A binder for this site on SPT4, a transcription elongation factor from Macaca fascicularis, faced a mixed chemical problem. It had to satisfy the backbone hydrogen bonds of an exposed strand while covering aliphatic side chains on one side and tryptophan rings on the other, with acidic groups scattered around the rim.

Target sequence: ALETVPKDLRHLRACLLCSLVKTIDQFEYDGCDNCDAYLQMKGNREMVYDCTSSSFDGIIAMMSPEDSWVSKWQRVSNFKPGVYAVSVTGRLPQGIVRELKSRGVAYKSRDTAIKT

Starting minibinder, 65 residues: MPEIRAKSLKEALEIALKIYEEYKKKGLKLVSVEVYSIKNGKLLIPPPPPKDSKDNYVRIFVEKN

Here is the predicted structure of the unmutated complex.
Amino acid sequence: ALETVPKDLRHLRACLLCSLVKTIDQFEYDGCDNCDAYLQMKGNREMVYDCTSSSFDGIIAMMSPEDSWVSKWQRVSNFKPGVYAVSVTGRLPQGIVRELKSRGVAYKSRDTAIKT
Amino acid sequence: MPEIRAKSLKEALEIALKIYEEYKKKGLKLVSVEVYSIKNGKLLIPPPPPKDSKDNYVRIFVEKN
């Protein structure tokens, strides 16, 4: 997991759905490791900007998400090993939120300024 | 687990990699490495692990961001 930490810290973004942290280019080239079936960022730079945020706090390098109580706290237990933000500022566009809802995909903001 | 301080995110990640390699050499499972910054006077800290947890983890606090 730590081997996948992006080397270029200036261009990092966090996925607004799962909080995975990658560079813009990594999101465009590979999509989101967890969300590509829903967010379709691979090959779509505009979607990368729509579905990720450059404003995030805290980093968790998660090596064993299925075994970790921290991953339960951050709601990433069912996601792949990787680097995750603790808090991500922003929300997915409403059109995307509606599509996720229609597919039965739960979306909860990862912005700590918004309490549920 | 000791609390580790770093002056930047880059330094924190370098420390994390060193610790990860040490755990790997010892055959110990490192579940997570967590880096928190103190920004605008706010710090998000997870709850303590369950009392019987044997998860190995590391926390690094970045004092300036």
């Amino acid at each position: 997991a730590l081997e996948t930490v992006p080397k270029d810290l200036r261009h990092l973004r966090a996925c607004l759905l799962c909080s995975l942290v990658k560079t813009i280019d990594q999101f465009e080239y590979d999509g989101c490791d967890n969300c590509d079936a829903y967010l379709q960022m691979k090959g779509n730079r505009e979607m990368v900007y729509d579905c990720t945020s450059s404003s995030f706090d805290g980093i968790i390098a998660m090596m064993s998400p299925e075994d970790s109580w921290v991953s339960k706290w951050q709601r990433v237990s069912n996601f792949k090993p990787g680097v995750y933000a603790v808090s991500v500022t922003g929300r997915l566009p409403q059109g995307i939120v509606r599509e996720l809802k229609s597919r039965g995909v739960a979306y909860k903001s990862r912005d700590t300024a918004i309490k549920t | 687990m000791p609390e580790i301080r770093a002056k930047s995110l880059k330094e924190a990640l370098e420390i994390a990699l060193k610790i990860y390699e040490e755990y790997k050499k010892k055959g110990l499972k490192l579940v997570s490495v967590e880096v928190y910054s103190i920004k605008n006077g706010k710090l998000l800290i997870p709850p303590p692990p369950p009392k019987d947890s044997k998860d190995n983890y590391v926390r690094i606090f970045v004092e300036k961001n």

All structures and outcomes here were computed, so the effects on binding, however believable, remain unmeasured predictions.

In the starting model, binder residues 31 to 35 paired with the target backbone between Ile59 and Ser64. The binder's helix lay against the target's N-terminal segment, and a proline-rich binder loop covered the target's Trp69 and Trp73.

The first mutant had asparagine in place of Val31, valine in place of Ser32 and isoleucine in place of Lys42. Val31 had made backbone hydrogen bonds with the target's Met63 and Ser64, Ser32 had touched its Met62, and Lys42 had no lasting partner. Together the substitutions were predicted to diminish binding. The complex could not be modelled reliably, so no contacts pointed to a cause, and the start remained the current lead.

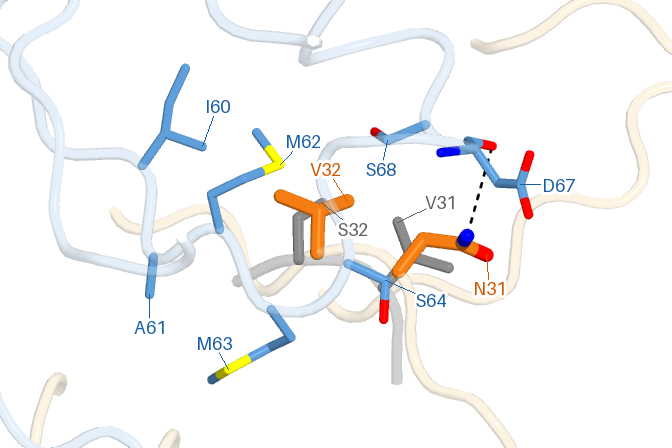
Asparagine in place of Val31 and valine in place of Ser32 near target Met62, Met63 and Ser64, with old side chains gray, new ones orange and target residues blue. Dashes in these pictures mark polar contacts in a single prediction; a bond that most other predictions lack is treated as absent in the text.

Isoleucine in place of Ser53 altered a loop residue that had only grazed the target's Trp69. This was predicted to boost binding, and the mutant became the current lead. Ile53 rested against the indole ring, and that nonpolar cover may have outweighed losses elsewhere, including the salt bridge from binder Lys39 to target Asp57.

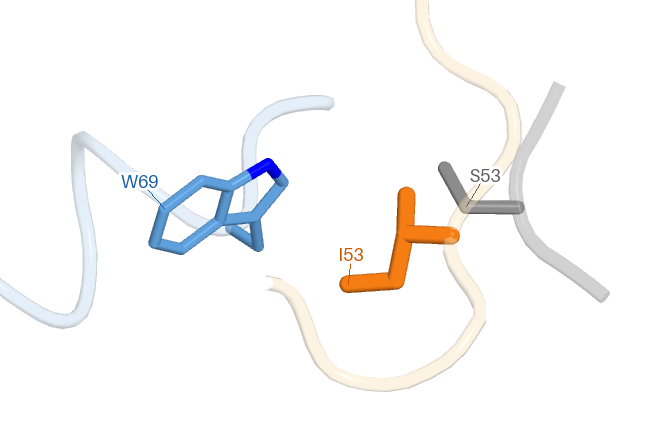
Isoleucine in place of Ser53, beside target Trp69.

The next mutant combined valine in place of Ala16, lysine in place of Ser37 and glutamate in place of Asp55. On the target, the old residues had respectively brushed Leu2, hydrogen-bonded to Asp57 and hydrogen-bonded to the Trp69 backbone. Predicted binding hardly moved, and the set was dropped. Lys37 formed a salt bridge with target Asp57 and Glu55 kept the backbone bond, but binder Tyr20 lost its hydrogen bond to target Glu3, so gains and losses perhaps cancelled.

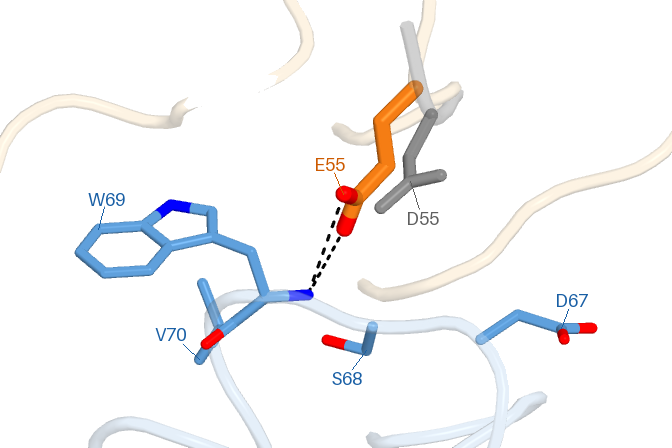
Glutamate in place of Asp55, with target Asp67, Ser68, Trp69 and Val70.

Tryptophan in place of Asp55 put a large ring where the loop's carboxylate had bonded to the backbone of target Trp69. The substitution was predicted to diminish binding sharply. Trp55 lay across target Asp67, Ser68 and Trp69 without that hydrogen bond, and binder Ile53 came away from Trp69. The added surface probably could not replace a polar anchor for the loop.

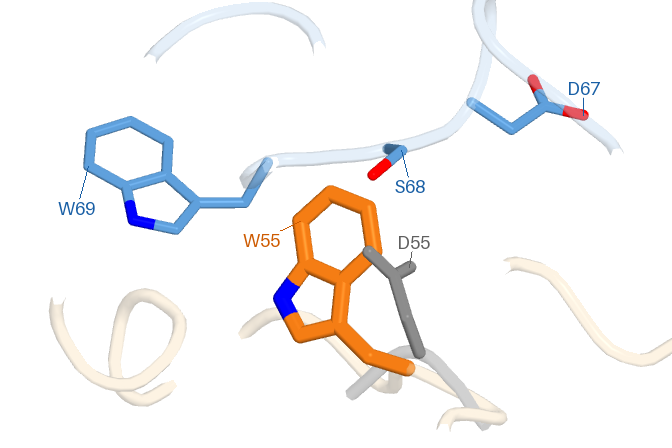
Tryptophan in place of Asp55, near target Asp67, Ser68 and Trp69.

On the pairing strand, tyrosine in place of Ser32 enlarged a residue that had lightly touched the target from Ile60 to Met63 and at Val70. A large drop in predicted binding followed. The ring contacted target Ile60, Met62 and Val70, while binder Glu34 lost its contact with Ile60. The space over the paired strands seemed too tight to take a ring without disturbing its neighbours.

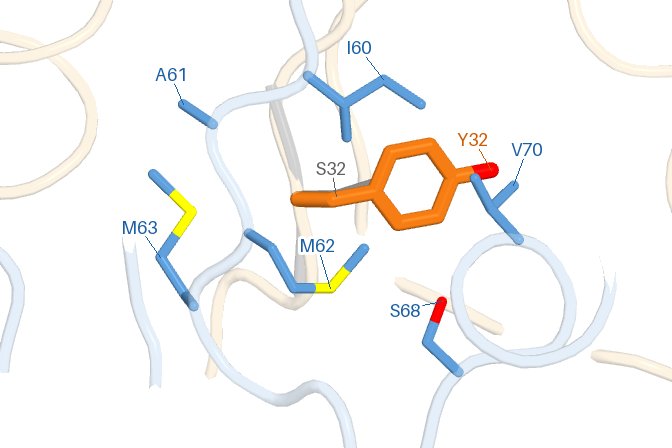
Tyrosine in place of Ser32, among target Ile60, Met62 and Val70.

Another mutant carried tryptophan in place of Lys10, tyrosine in place of Ile45 and isoleucine in place of Pro48, whose target partners had been Leu9, Asp57 and Trp73 respectively. Binding was predicted to stay about level, and the current lead stood. Trp10 reached target Lys7, Tyr45 hydrogen-bonded to target Asp57 and Gly58, and Ile48 skimmed target Trp69. These additions may have been offset as binder Leu13 left the target's Val5 and Leu9.

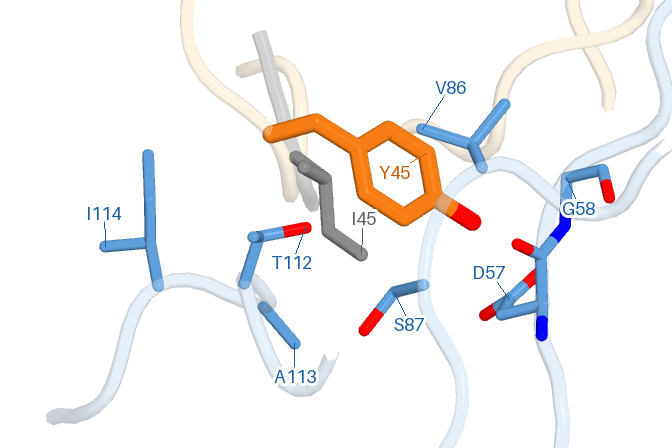
Tyrosine in place of Ile45, with target Asp57, Gly58, Val86 and Ser87.

Valine in place of Ser32 was then tested alone, where serine had sat lightly against the target strand. It was predicted to diminish binding severely, and no dependable arrangement of the complex emerged. Taken with the tyrosine result, this suggested that the position needed a small or small polar residue, and that Val32 could have accounted for the first mutant's decline.

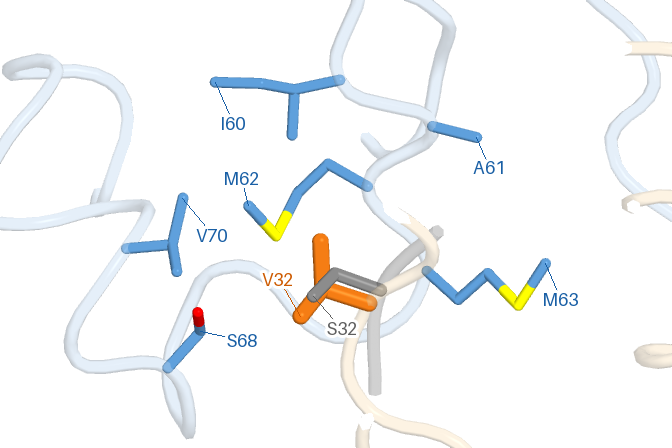
Valine in place of Ser32, near target Ile60, Ala61, Met62 and Met63.

Tyrosine in place of Asp55 again replaced the carboxylate bonded to the target's Trp69 backbone. The prediction was for essentially unchanged binding, and aspartate stayed. Tyr55 leaned on target Ser68 and retained a hydrogen bond to the Trp69 backbone. Aspartate, glutamate and tyrosine all made this bond whereas tryptophan did not, so it appeared to matter more than charge.

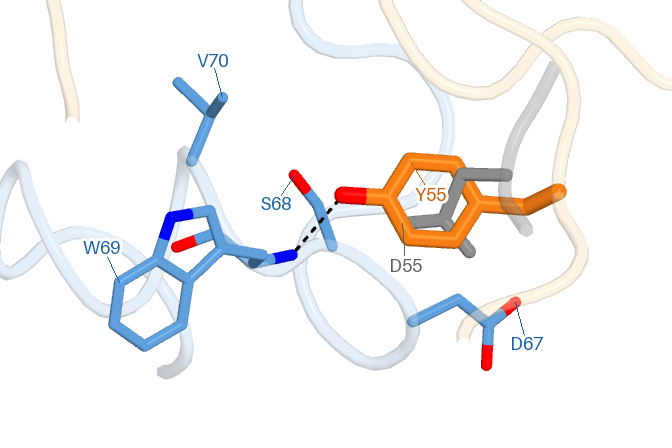
Tyrosine in place of Asp55, beside target Ser68 and Trp69.

Isoleucine in place of Leu30 moved the branch point of a loop side chain that had rested on target Met63. The mutant was predicted to bind less well than the current lead. Ile30 scarcely reached the methionine, and binder Leu13 and Tyr20 lost contacts with the target's N-terminal segment. With size and hydrophobicity nearly constant, shape was the likely cause.

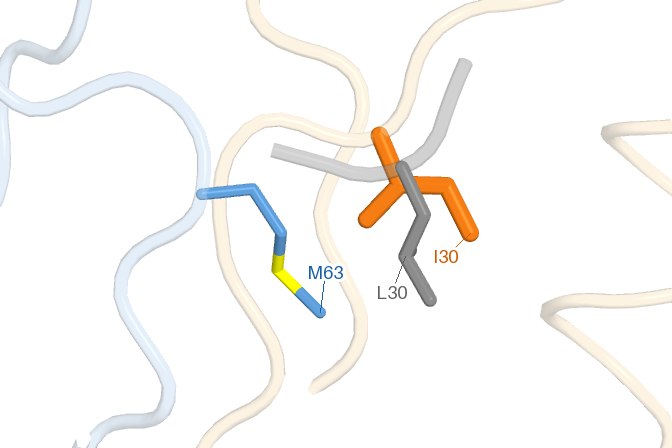
Isoleucine in place of Leu30, next to target Met63.

Isoleucine in place of Val35 lengthened a strand residue that had met target Ile59 through both backbone hydrogen bonding and its side chain. A boost in binding was predicted, making this mutant the current lead. Ile35 kept both interactions, although binder Ile53 slipped off target Trp69. The extra carbon may have filled space better, but the contacts themselves did not explain the gain.

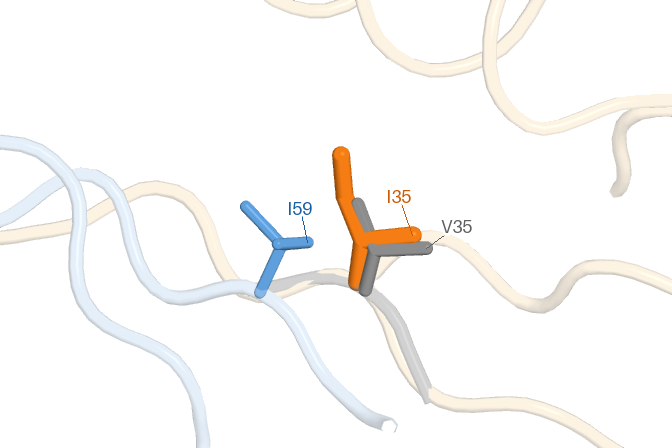
Isoleucine in place of Val35, next to target Ile59.

In the proline-rich loop, asparagine in place of Pro46 changed a residue with only a glancing contact to target Trp73. Predicted binding was much the same, so proline was kept. Asn46 lay loosely near target Trp73 and Ile114, and binder Leu44 gained a backbone hydrogen bond with Ile114. The proline ring did not seem essential here.

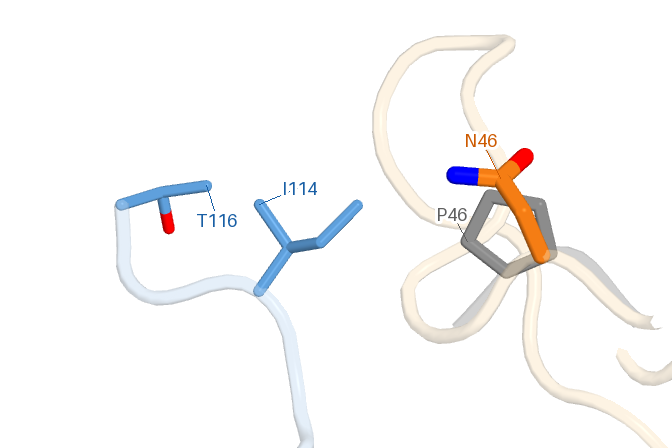
Asparagine in place of Pro46, with target Ile114 and Thr116.

Leucine in place of Pro46 brought a larger nonpolar group to the same spot at the edge of target Trp73. This substitution was predicted to diminish binding. Its contacts resembled those of asparagine, including the new backbone bond from binder Leu44, though binder Val31 no longer nestled against target Ser64. Leucine found little to bury itself against, but why it fared worse than asparagine was unclear.

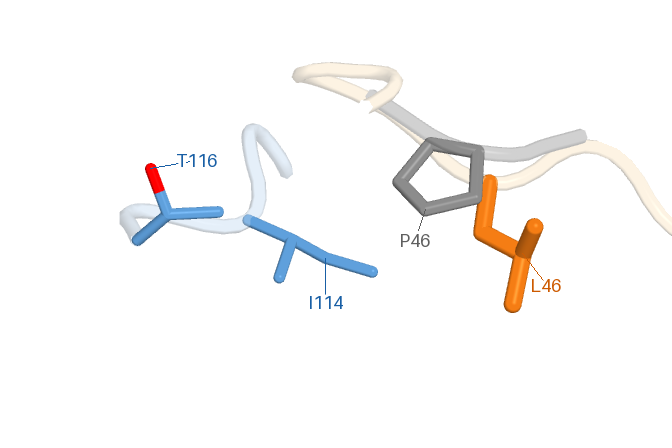
Leucine in place of Pro46, with target Ile114 and Thr116.

Lysine in place of Val31 added charge to a loop position that had paired with the backbone of target Met63 and Ser64 and touched Ser68. It was predicted neither to boost nor to diminish binding appreciably, and was not retained. Lys31 preserved the pairing and formed a salt bridge with target Asp67, while binder Lys29 lost its own. One lysine had apparently just taken over from another.

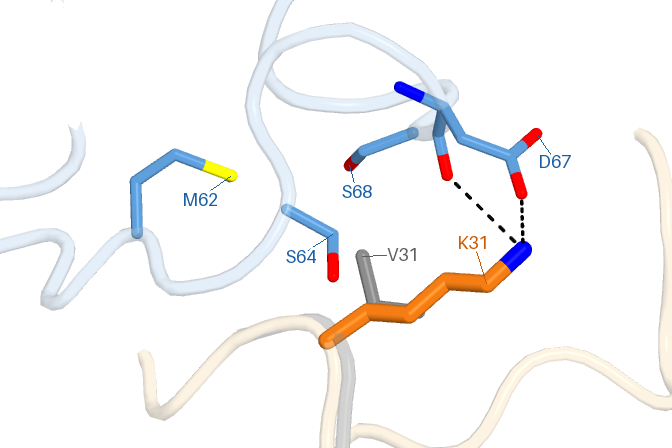
Lysine in place of Val31, near target Ser64, Asp67 and Ser68.

Glutamate in place of Lys10, asparagine in place of Val31 and serine in place of Ile53 came together. Lys10 had grazed target Leu9, Val31 had lain against target Ser64 and Ser68, and Ile53 no longer had a steady partner. The combination was predicted to boost binding slightly and became the current lead. Glu10 settled on target Leu9, while Asn31 kept the backbone pairing and added hydrogen bonds to target Ser68 and the Asp67 backbone. An amide plausibly suited that polar loop, though no single substitution could be credited. The restored Ser53 only brushed target Trp69, perhaps at little cost now that isoleucine had lost its hold there.

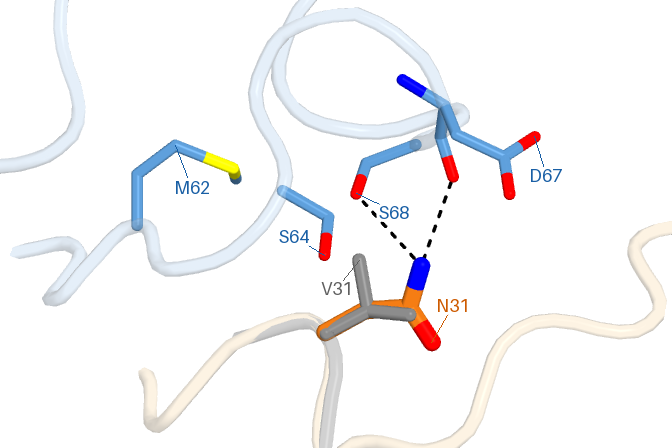
Asparagine in place of Val31, near target Ser64, Asp67 and Ser68.

Tyrosine in place of Pro49 changed a loop residue that had contacted both Trp69 and Trp73 of the target. The substitution was predicted to boost binding and was carried into the current lead. Tyr49 lay against Trp69, while binder Pro46 gained contact with Trp73 and binder Pro47 with Trp69. An aromatic partner for the indole, together with a reseated loop, probably covered the tryptophans better.

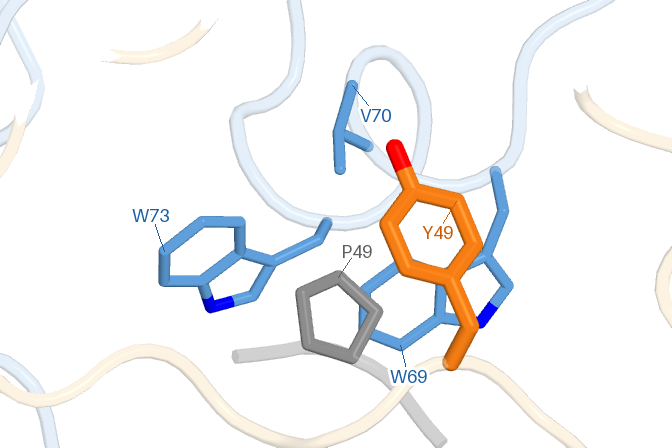
Tyrosine in place of Pro49, with target Trp69, Val70 and Trp73.

Valine in place of Glu34 shortened a strand side chain that had stretched across target Ile60 and Val70. Predicted binding fell steeply. Val34 made only faint contact with target Ile59, and binder Asn31 lost its hydrogen bonds to target Asp67 and Ser68. Despite its charge, glutamate had probably supplied nonpolar contact through its methylene groups, at a distance valine could not span.

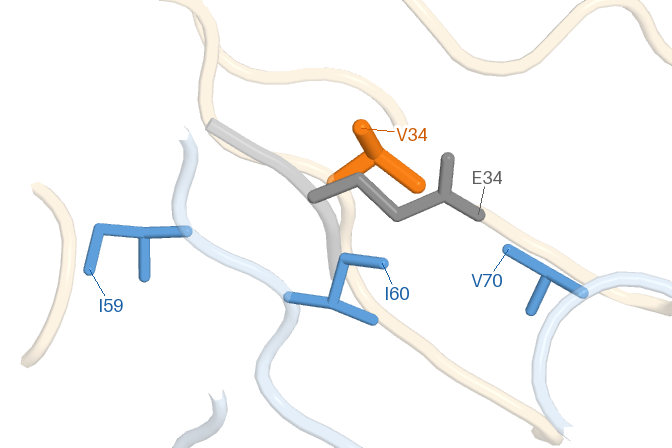
Valine in place of Glu34, near target Ile59, Ile60 and Val70.

On the helix, glutamate in place of Tyr20 removed a ring that had touched target Leu2, Glu3 and Met63 and hydrogen-bonded to Glu3. This was predicted to diminish binding greatly. Glu20 still met Leu2 and Met63 but no longer engaged Glu3. A carboxylate could not donate the hydrogen bond, and it may also have repelled the target's acid.

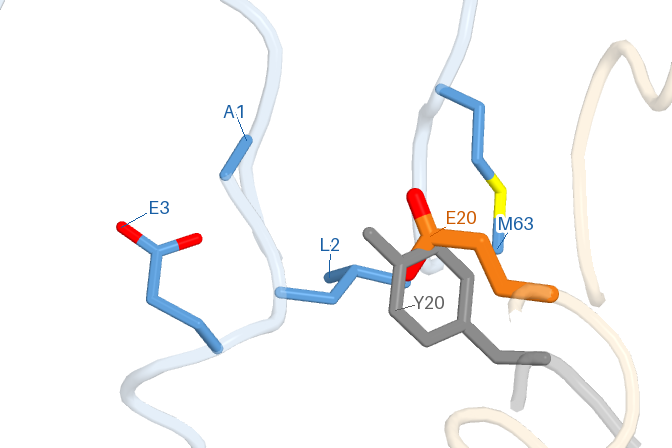
Glutamate in place of Tyr20, among target Leu2, Glu3 and Met63.

Histidine in place of Tyr20 offered a smaller ring to the same target residues, Leu2, Glu3 and Met63. Here too the predicted loss of binding was large. His20 kept Leu2 and Met63 but missed Glu3, so charge repulsion alone could not explain both results. Tyrosine's reach and terminal hydroxyl seemed to be what the site required.

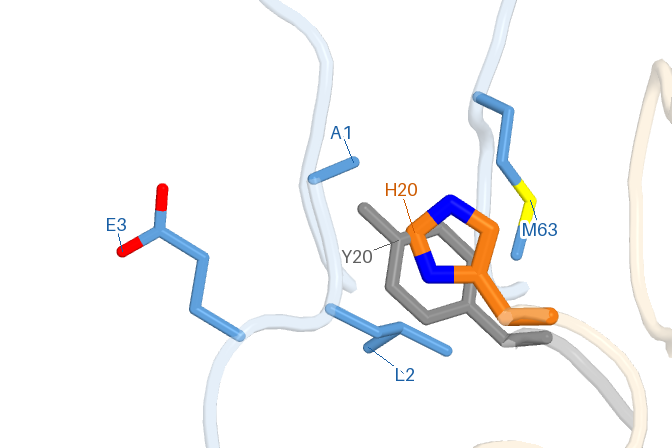
Histidine in place of Tyr20, among target Leu2, Glu3 and Met63.

Valine in place of Tyr49 exchanged the ring lying on target Trp69 for a short, branched group. The change was predicted to diminish binding. Val49 still touched Trp69, but the binder shifted on the target and its Pro47 lost contact with that tryptophan. Hydrophobicity alone appeared insufficient, and the broad ring may have helped seat the loop.

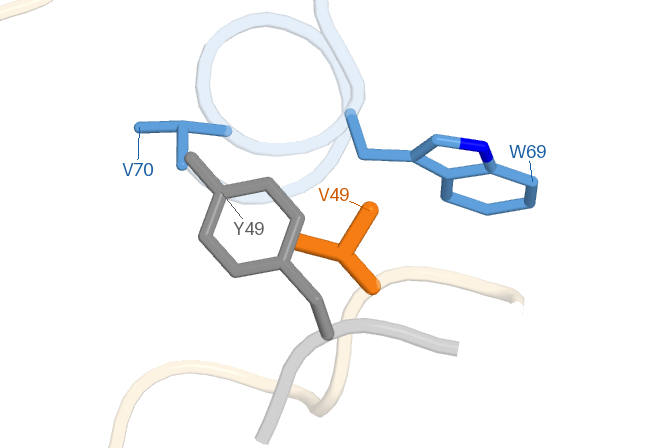
Valine in place of Tyr49, beside target Trp69 and Val70.

The best design overall carried glutamate in place of Lys10, asparagine in place of Val31, isoleucine in place of Val35 and tyrosine in place of Pro49, with position 53 back at serine. It was predicted to bind far better than the start, and its interface was modelled with confidence.

Final sequence: MPEIRAKSLEEALEIALKIYEEYKKKGLKLNSVEIYSIKNGKLLIPPPYPKDSKDNYVRIFVEKN

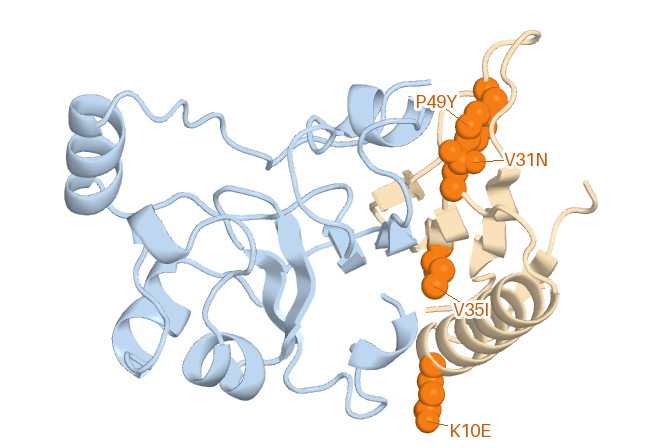
The whole final complex, with the target pale blue, the binder pale orange and side chains that differ from the start as orange spheres.

The predictions favored a binder whose backbone at positions 31, 33 and 35 paired with the target's Ile59, Ala61, Met63 and Ser64. Along that binder segment they preferred leucine at 30, a small serine at 32, the reach of glutamate at 34 and isoleucine at 35, with more tentative support for a hydrogen-bonding asparagine at 31. On one flank they favored nonpolar helix residues against target Leu2, Val5 and Leu9, with binder Tyr20 bonded to target Glu3. On the other they favored an aromatic residue at binder position 49 among prolines covering target Trp69 and Trp73, and a side chain at 55 able to hydrogen-bond to the Trp69 backbone. They weighed against enlarging Ser32, shortening Glu34, Tyr20 or Tyr49, and placing isoleucine at 30, leucine at 46 or tryptophan at 55 of the binder.